The starting design was a 113-residue nanobody set against a lipocalin family protein from Carboxylicivirga. Both chains are numbered sequentially here, without an antibody numbering scheme. Every structure and outcome below reflects a computer prediction of the interface, and none was measured in a laboratory.

Target sequence: MKFRFLLSTLFIVAVLFSSCDKDDDGISVSKDELIGKWALVSATYTVNGVTESETDLNETITFNEDDTYSMSYDGFLEEEGQYSISGNKLTLTIGEGDEMEQGVMTITHFSDNSFTISASESEEFMGETFSVSFTSEYERVID

Starting nanobody: QVQLVESGGGLVQPGRSLRLSCAASGYRRDPILMAWYRQAPGKQRELVASILSSGTPFYADSVKGRFTISRDNGKNTVYLQMNSLKPEDTAVYYCNVLMSDYWGQGTQVTVSS

Modelled complex:
Amino acid sequence: MKFRFLLSTLFIVAVLFSSCDKDDDGISVSKDELIGKWALVSATYTVNGVTESETDLNETITFNEDDTYSMSYDGFLEEEGQYSISGNKLTLTIGEGDEMEQGVMTITHFSDNSFTISASESEEFMGETFSVSFTSEYERVID
Amino acid sequence: QVQLVESGGGLVQPGRSLRLSCAASGYRRDPILMAWYRQAPGKQRELVASILSSGTPFYADSVKGRFTISRDNGKNTVYLQMNSLKPEDTAVYYCNVLMSDYWGQGTQVTVSS
């Protein structure tokens, strides 16, 4: 079974990067750095060159030591699965076996208390191109 | 569990109008991007229109000026107003959320004299 996107009520769109990417050599993120709870603080969407900001930012994502993640919206669990990180590529996986869905996102900024991810996809229909990209910024939740 | 239910299709003559509706359930909040696709027999599914939660719409060139997408964020519902229908608009119409692989059964639109 071929998987293309993570089904989510959250702002993540999966993009598979199969080719070499030269601009990712400046950022490398370890699992230990990513572990914890993060709150969404900025989300923007670009559709065919037009960018708009999302105003509903009640999302959190938690990365655990056991390679699992969860996403919550307004305090309710919405999604769970597995994650992995390699360089600046964050991979999220939901389901198992033939029903597995997987998405790859690029970390474009990372610090102790914030990170930014982006993803994009485009489709062509009869010579027309339709593209969507997302940029989301998270801040670490500190108790 | 997400469910998408399309409705409003039918058989109409060229030049007439139809209004499609799609109810999305299983979300706790309004989806960021909702879209309409269509698939004619023997053809690949193609994007018709999309709309952001802000209400900003985007259209395929083949329907621009004739179709209008809108949404009701309080009801998780997206609409497609189809004016000046042509036989080439004949297809099963599907709604979708955020370019996902999750699809409903669609609603048939047939434009024939």
């Amino acid at each position: 079974m071929k998987f293309r996107f993570l089904l989510s009520t959250l702002f993540i769109v999966a993009v598979l990067f199969s080719s070499c990417d030269k601009d990712d050599d400046g950022i490398s993120v370890s699992k230990d750095e990513l572990i914890g709870k993060w709150a969404l603080v900025s989300a923007t969407y670009t559709v065919n060159g037009v960018t708009e900001s999302e105003t509903d930012l009640n999302e959190t994502i938690t990365f655990n030591e056991d390679d699992t993640y969860s996403m919550s919206y307004d305090g309710f669990l919405e999604e769970e699965g597995q994650y992995s990180i390699s360089g600046n590529k964050l991979t999220l996986t939901i389901g198992e076996g033939d029903e597995m869905e997987q998405g790859v996102m690029t970390i474009t900024h990372f610090s102790d208390n914030s990170f930014t991810i982006s993803a994009s996809e485009s489709e062509e229909f009869m010579g027309e191109t339709f593209s969507v990209s997302f940029t989301s910024e998270y801040e670490r939740v500190i108790d | 569990q997400v469910q998408l239910v399309e409705s409003g299709g039918g058989l109409v003559q060229p030049g007439r109008s139809l209004r499609l509706s799609c109810a999305a359930s299983g979300y706790r909040r309004d989806p960021i991007l909702m879209a309409w696709y269509r698939q004619a027999p023997g053809k690949q599914r193609e994007l018709v229109a999309s709309i952001l939660s802000s209400g900003t719409p985007f259209y395929a060139d083949s329907v621009k000026g004739r179709f209008t997408i809108s949404r009701d964020n309080g009801k998780n519902t997206v609409y497609l107003q189809m004016n000046s229908l042509k036989p080439e608009d004949t297809a099963v119409y599907y709604c979708n959320v955020l370019m996902s692989d999750y699809w409903g059964q669609g609603t048939q639109v047939t434009v024939s004299s």

The nanobody sat mostly against the target's strands. In CDR1, Arg28 and Arg29 lay around target Tyr73, while Ile32 rested on target Tyr45 and Glu54. In CDR2, Leu52 and Phe58 shared target Val47, and Ser53, Ser54 and Thr56 made hydrogen bonds to the target's Glu52 or Glu54. Framework residues reached target Phe125, Glu128 and Phe130, and Met99 of CDR3 touched target Val132. This design was the first baseline, the best design so far, on which each candidate was built and against which it was judged.

The first candidate combined two CDR2 edits, Thr56→Tyr and Phe58→Gly. Thr56 had hydrogen-bonded to target Glu52, and Phe58 had lain against target Val47 and Val50. The pair was predicted to diminish binding, and was dropped. No reliable pose emerged, so the new contacts are unknown. Replacing a compact hydrogen-bonding group with a large ring could have been costly, as could uncovering the valines, but the two effects cannot be separated.

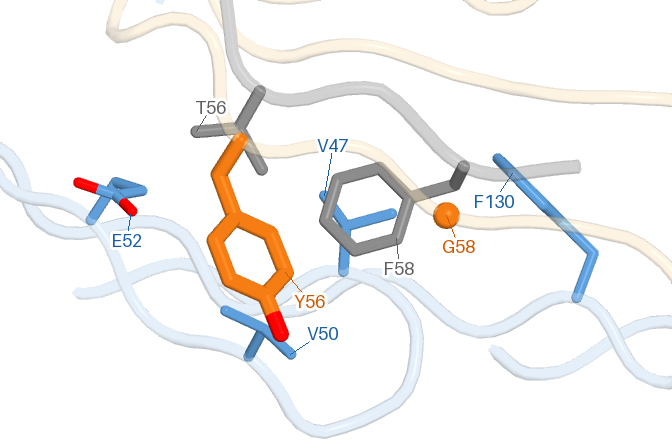
Thr56→Tyr and Phe58→Gly near target Val47, Val50, Glu52 and Phe130, with old side chains in gray, new ones in orange and target residues in blue. Here and below, any dashes link polar atoms that lie close in one sampled model; some don't hold up in repeat predictions, and the text doesn't count them.

Arg28→Glu reversed a charge in CDR1, where the arginine had packed against target Tyr73 and Phe76 and formed a salt bridge with Glu78. The edit was predicted to be harmful, and the baseline stood. The candidate could not be placed with confidence, plausibly because an attraction to Glu78 had become a repulsion.

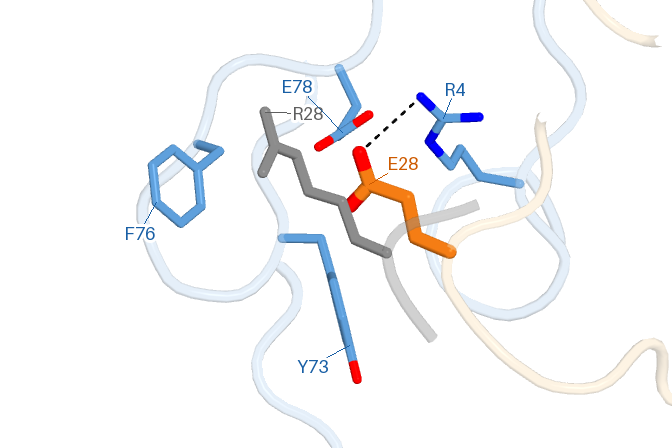
Arg28→Glu with target Tyr73, Phe76 and Glu78.

Next door, Arg29→Phe replaced an arginine that leaned on target Tyr73. Binding was predicted to diminish, so the arginine stayed. The pose was again uncertain. A ring might seem a natural partner for tyrosine, but a wholly nonpolar side chain may be a poor match for so acidic a surface.

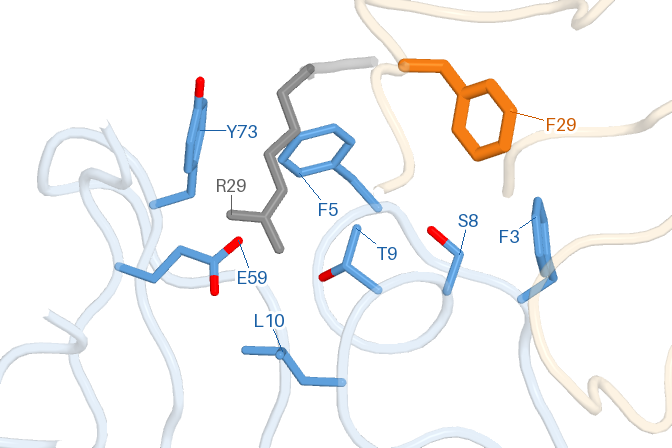
Arg29→Phe with target Ser8, Glu59 and Tyr73.

Tyr27→Leu in CDR1 came together with Met99→Leu in CDR3. Tyr27 had only grazed target Leu7, whereas Met99 had rested on target Val132. The combination was predicted to be harmless but no improvement, and was not kept. In a shifted pose, Leu27 had no stable partner and Leu99 met target Ile12. The binder's Arg29 gained a salt bridge to target Glu54 and its Leu98 reached target Phe130, while Phe58 left target Val50. These gains and losses may have roughly cancelled.

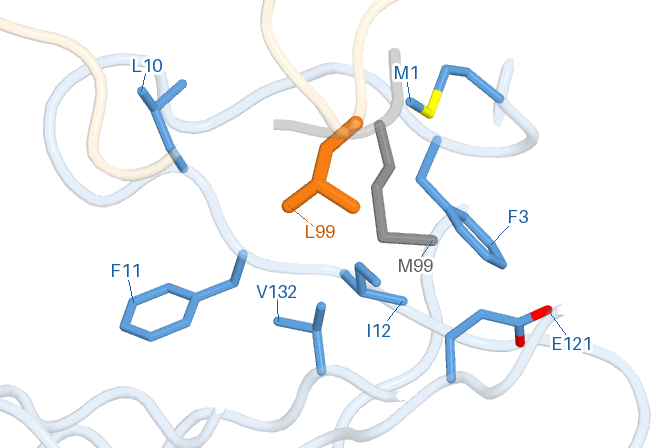
Met99→Leu with target Phe3, Ile12 and Val132.

Ser50→Thr added a methyl group to a CDR2 residue in faint contact with target Val47 and Phe130. Predicted binding hardly moved, and the baseline remained. Thr50 did pack against Phe130, and the binder's Tyr27 and Glu46 settled onto target Leu7 and Met126, respectively. Added contacts do not always improve a design, and these perhaps buried too little surface to matter.

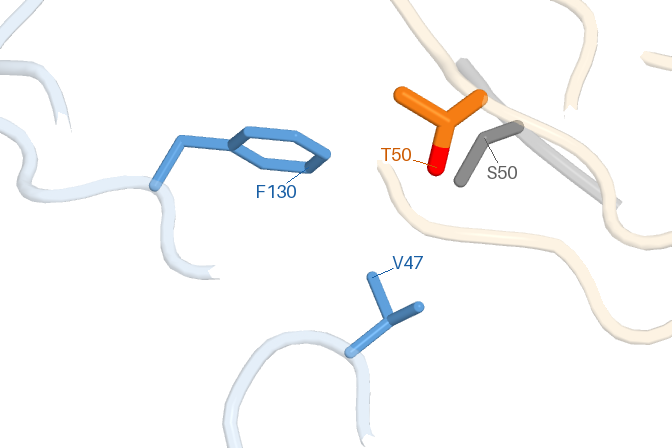
Ser50→Thr with target Val47 and Phe130.

Tyr27→Phe removed the hydroxyl from the ring that brushed target Leu7. This was predicted to make no real difference, and was set aside. Phe27 sat more fully on Leu7 and the pose moved, bringing the binder's Leu98 onto target Phe130 but taking Arg28 off target Tyr73. With tyrosine, leucine and phenylalanine all tolerated, position 27 seemed to carry little of the interface.

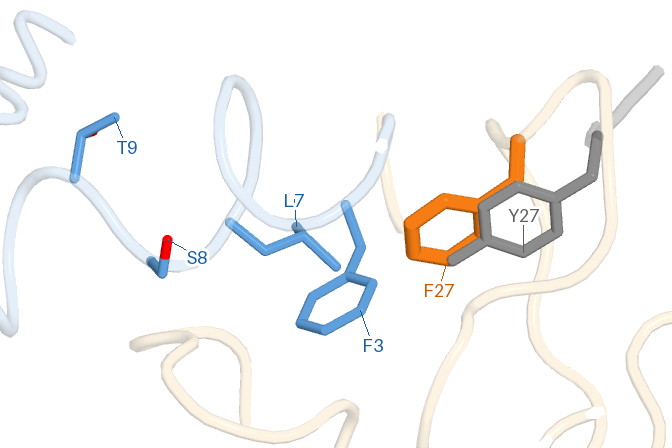
Tyr27→Phe with target Phe3, Leu7, Ser8 and Thr9.

In CDR3, Leu98→Arg put a charge on a residue that had made only glancing contact with target Ile12. The prediction was for diminished binding, and the edit was discarded. There was no dependable pose to inspect. The surroundings are largely hydrophobic, including target Phe125 and Phe130, so burying a charge there was probably unfavorable, even on an acidic target.

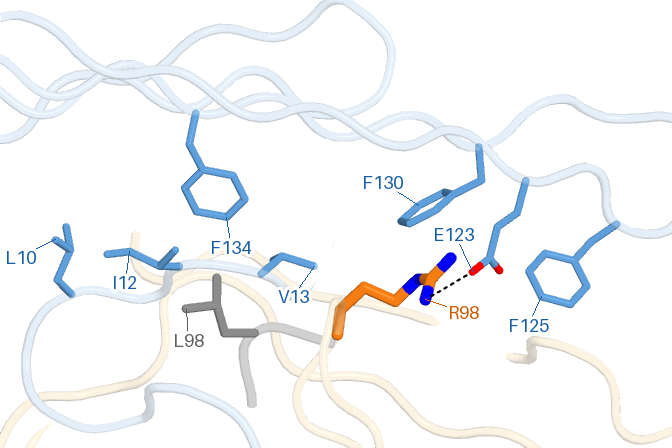
Leu98→Arg with target Ile12, Glu123, Phe125 and Phe130.

Phe58→Tyr added a hydroxyl to the CDR2 ring covering target Val47 and Val50. It was predicted to be neutral, leaving the baseline in place. Tyr58 gave up the valines and merely skimmed target Glu128, and the framework's Leu47 lost target Phe125. The contacts do not explain why these losses cost so little, though they suggest that this ring's hold on the valines was dispensable.

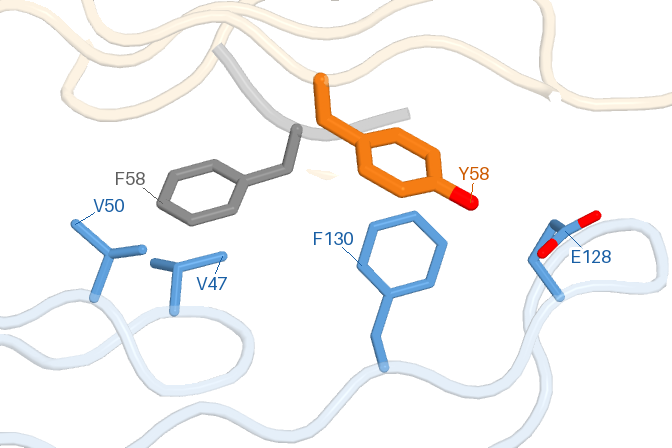
Phe58→Tyr with target Val47, Val50, Glu128 and Phe130.

Leu52→His altered a CDR2 side chain that lay against target Val47 and Glu52. The histidine was predicted to be harmful and was not carried forward. No convincing pose was found. A polar ring probably made a poorer cover for the valine than leucine had.

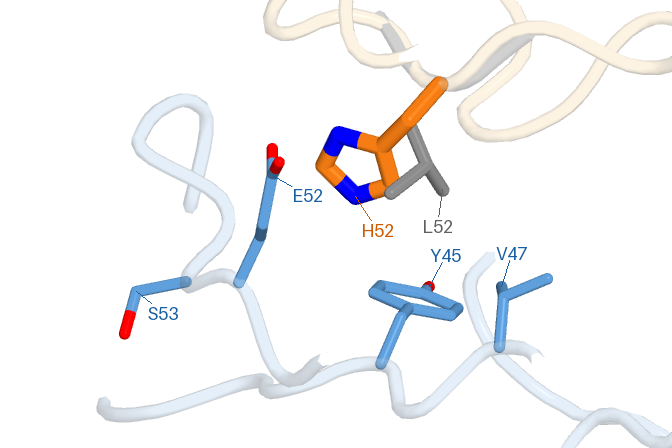
Leu52→His, laid onto the earlier design's pose, with target Tyr45, Val47, Glu52 and Ser53.

Leu98→Phe returned to the CDR3 residue that had scarcely reached target Ile12. This edit was predicted to boost binding, and the candidate became the baseline. Phe98 packed against target Phe130 and Val132, and the binder's Phe58 also gained contact with Phe130. Taken with the arginine result, this suggests a hydrophobic patch that a large nonpolar ring fills better than leucine and that tolerates charge poorly.

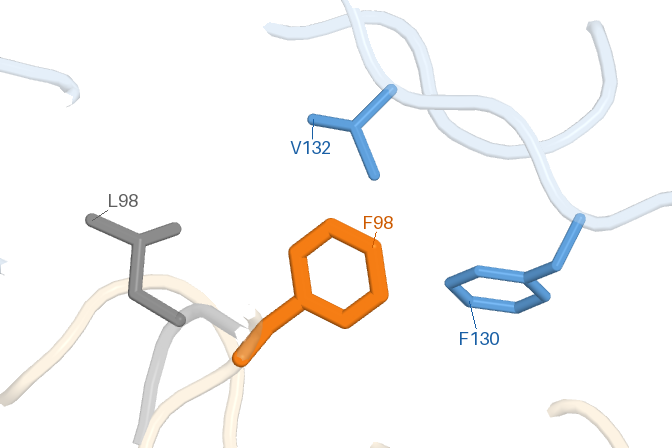
Leu98→Phe, with the old binder laid onto the new pose, beside target Phe130 and Val132.

Ser53→Lys changed a CDR2 serine that, in this baseline, had no consistent partner on the target. The lysine was predicted to be helpful and was carried forward with Phe98. It formed a salt bridge with target Glu54, although the binder's Arg29 lost a bridge it had by then made with target Glu59. The longer, positive side chain likely engaged the glutamate more reliably than serine could.

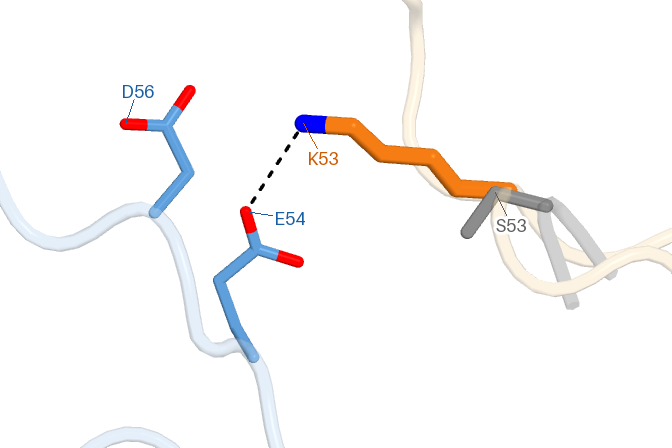
Ser53→Lys with target Glu54 and Asp56.

Leu52→Phe and Ser54→Leu were then made together on either side of that lysine. The binder's Leu52 had packed on target Val47 and Glu52, and its Ser54 had hydrogen-bonded to the same glutamate. Together the edits were predicted to boost binding, and both entered the baseline. Phe52 spread across target Tyr45, Val47, Val50 and Glu52. Leu54 lay along target Glu52 and Glu54, with a backbone hydrogen bond to Glu52. As the pose shifted, the binder's Arg29 regained its bridge to target Glu59 and Tyr37 reached target Met126, while Leu47 and Phe58 shed some contacts. Broader coverage of the strands probably helped, since even glutamates offer nonpolar stems to pack against, but neither edit can be credited alone.

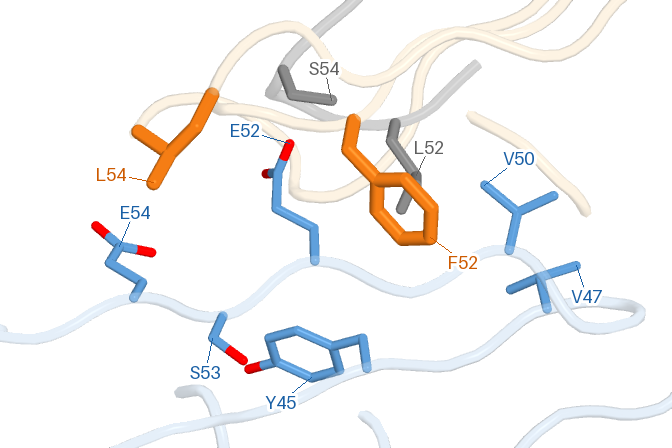
Leu52→Phe and Ser54→Leu with target Tyr45, Val47, Val50, Glu52 and Glu54.

Arg29→His in CDR1 was paired with Ser100→Thr in CDR3. Arg29 now touched target Ser8 and Tyr73 besides bridging to Glu59, while Ser100 just brushed target Phe125. The pair was predicted to leave binding about the same, and was not adopted. His29 kept Tyr73 and touched target Glu78 but made no salt bridge, and Thr100 stayed at the margin. The binder's Ile32 gained target Thr9, and Met99 lost target Phe3. Histidine's polarity may explain why it was tolerated where phenylalanine was not, although the baseline differed and a second edit was present.

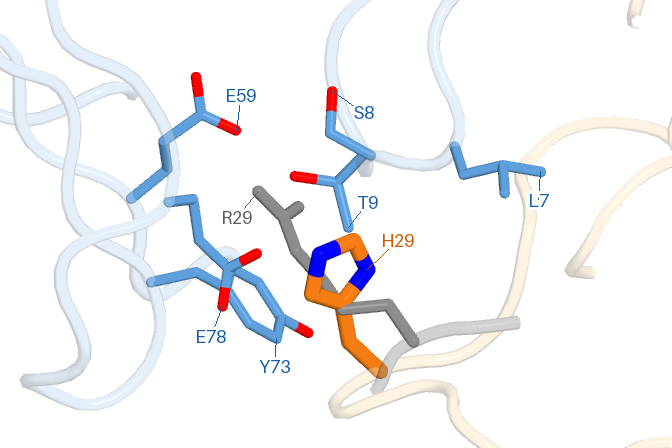
Arg29→His with target Ser8, Glu59, Tyr73 and Glu78.

Lys53→Asn removed the charge from a residue that bridged to target Glu54 and bonded through its backbone to target Glu52. The swap was predicted to be harmless, with no gain, so lysine stayed. Asn53 kept the backbone bond and hydrogen-bonded to Glu54, while the binder's Arg29 took up a salt bridge with that glutamate. Position 53 therefore seemed to need a polar group with more reach than serine, but not necessarily a charge.

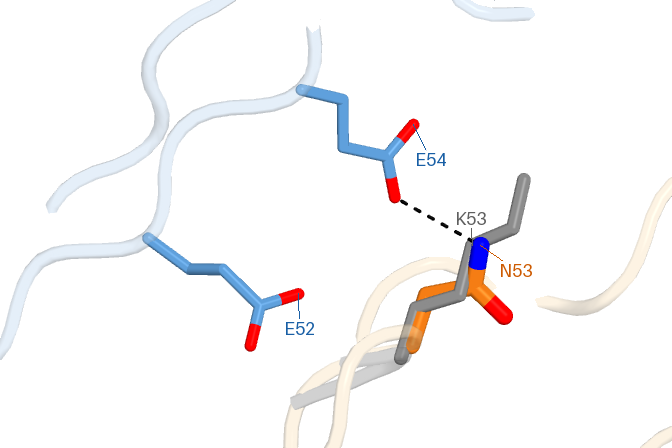
Lys53→Asn with target Glu52 and Glu54.

Leu54→Thr shortened the binder side chain that lay along target Glu52 and Glu54 and whose backbone bonded to Glu52. Binding was predicted to diminish sharply, and leucine was retained. Thr54 still touched and hydrogen-bonded to Glu52, but no longer covered Glu54. The binder's Lys53 and Gly55 lost their backbone bonds to Glu52, and its Leu47 came off target Phe130. Leucine may have helped hold the loop in a shape that small polar residues, threonine and perhaps the original serine, could not maintain.

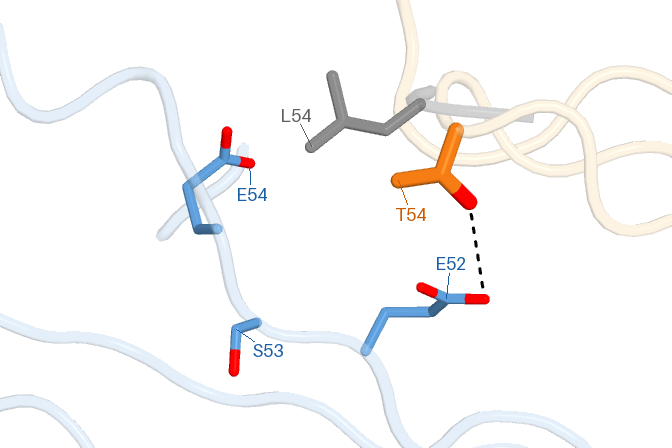
Leu54→Thr with target Glu52, Ser53 and Glu54.

Phe52→Asn put a small amide in place of the binder ring spanning target Tyr45, Val47, Val50 and Glu52. It was predicted to be severely harmful, and the baseline held. The candidate had no trustworthy pose. As with histidine, a polar group at this position probably left a hydrophobic surface poorly covered.

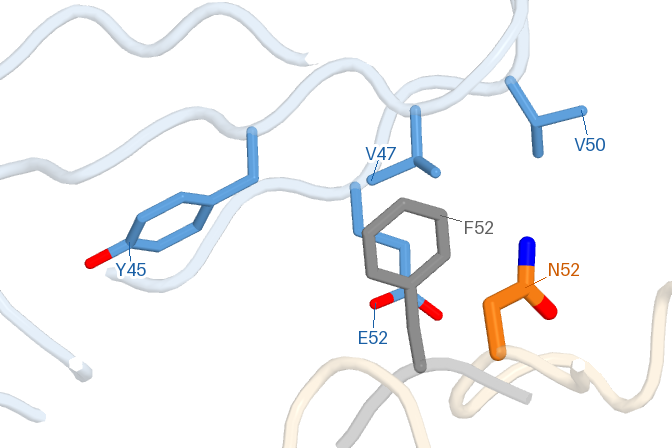
Phe52→Asn with target Tyr45, Val47, Val50 and Glu52.

The best design overall carried Leu52→Phe, Ser53→Lys, Ser54→Leu and Leu98→Phe. It was predicted to bind far better than the starting nanobody, though its modelled interface was only moderately confident.

Final nanobody: QVQLVESGGGLVQPGRSLRLSCAASGYRRDPILMAWYRQAPGKQRELVASIFKLGTPFYADSVKGRFTISRDNGKNTVYLQMNSLKPEDTAVYYCNVFMSDYWGQGTQVTVSS

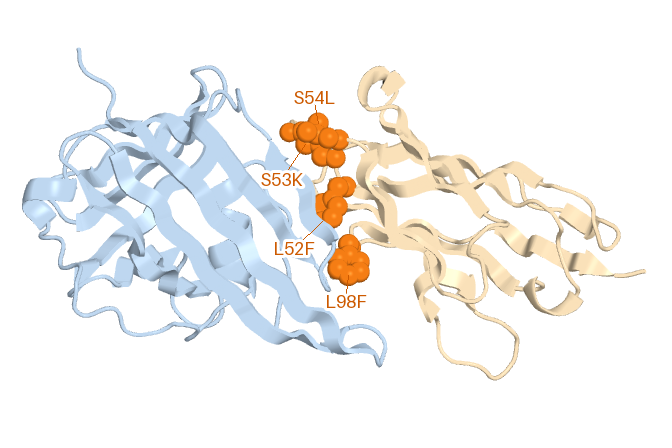
The whole final complex, with the target in pale blue, the binder in pale orange and the side chains that differ from the start as orange spheres.

For this target, the predictions favor nonpolar packing at two neighboring sites, with polar partners for the glutamates around them. One site, formed by target Tyr45, Val47 and Val50, suits a large hydrophobic side chain such as phenylalanine at binder position 52. The other, around target Phe130, suits phenylalanine at binder position 98, while Met99 and the framework's Tyr37 and Trp103 covered nearby target Phe125. Target Glu52 anchored the CDR2 backbone from positions 53 to 56, an arrangement favored with leucine at 54. Binder position 53 suits lysine or asparagine facing target Glu54, and position 28 suits arginine facing target Glu78. Position 29 appears to prefer arginine or another polar residue, whereas the modest edits at 27, 50 and 100, and tyrosine at 58, made little difference. The predictions argue against polar residues at 52, threonine at 54, arginine at 98, an acid at 28, phenylalanine at 29, and tyrosine at 56 combined with glycine at 58.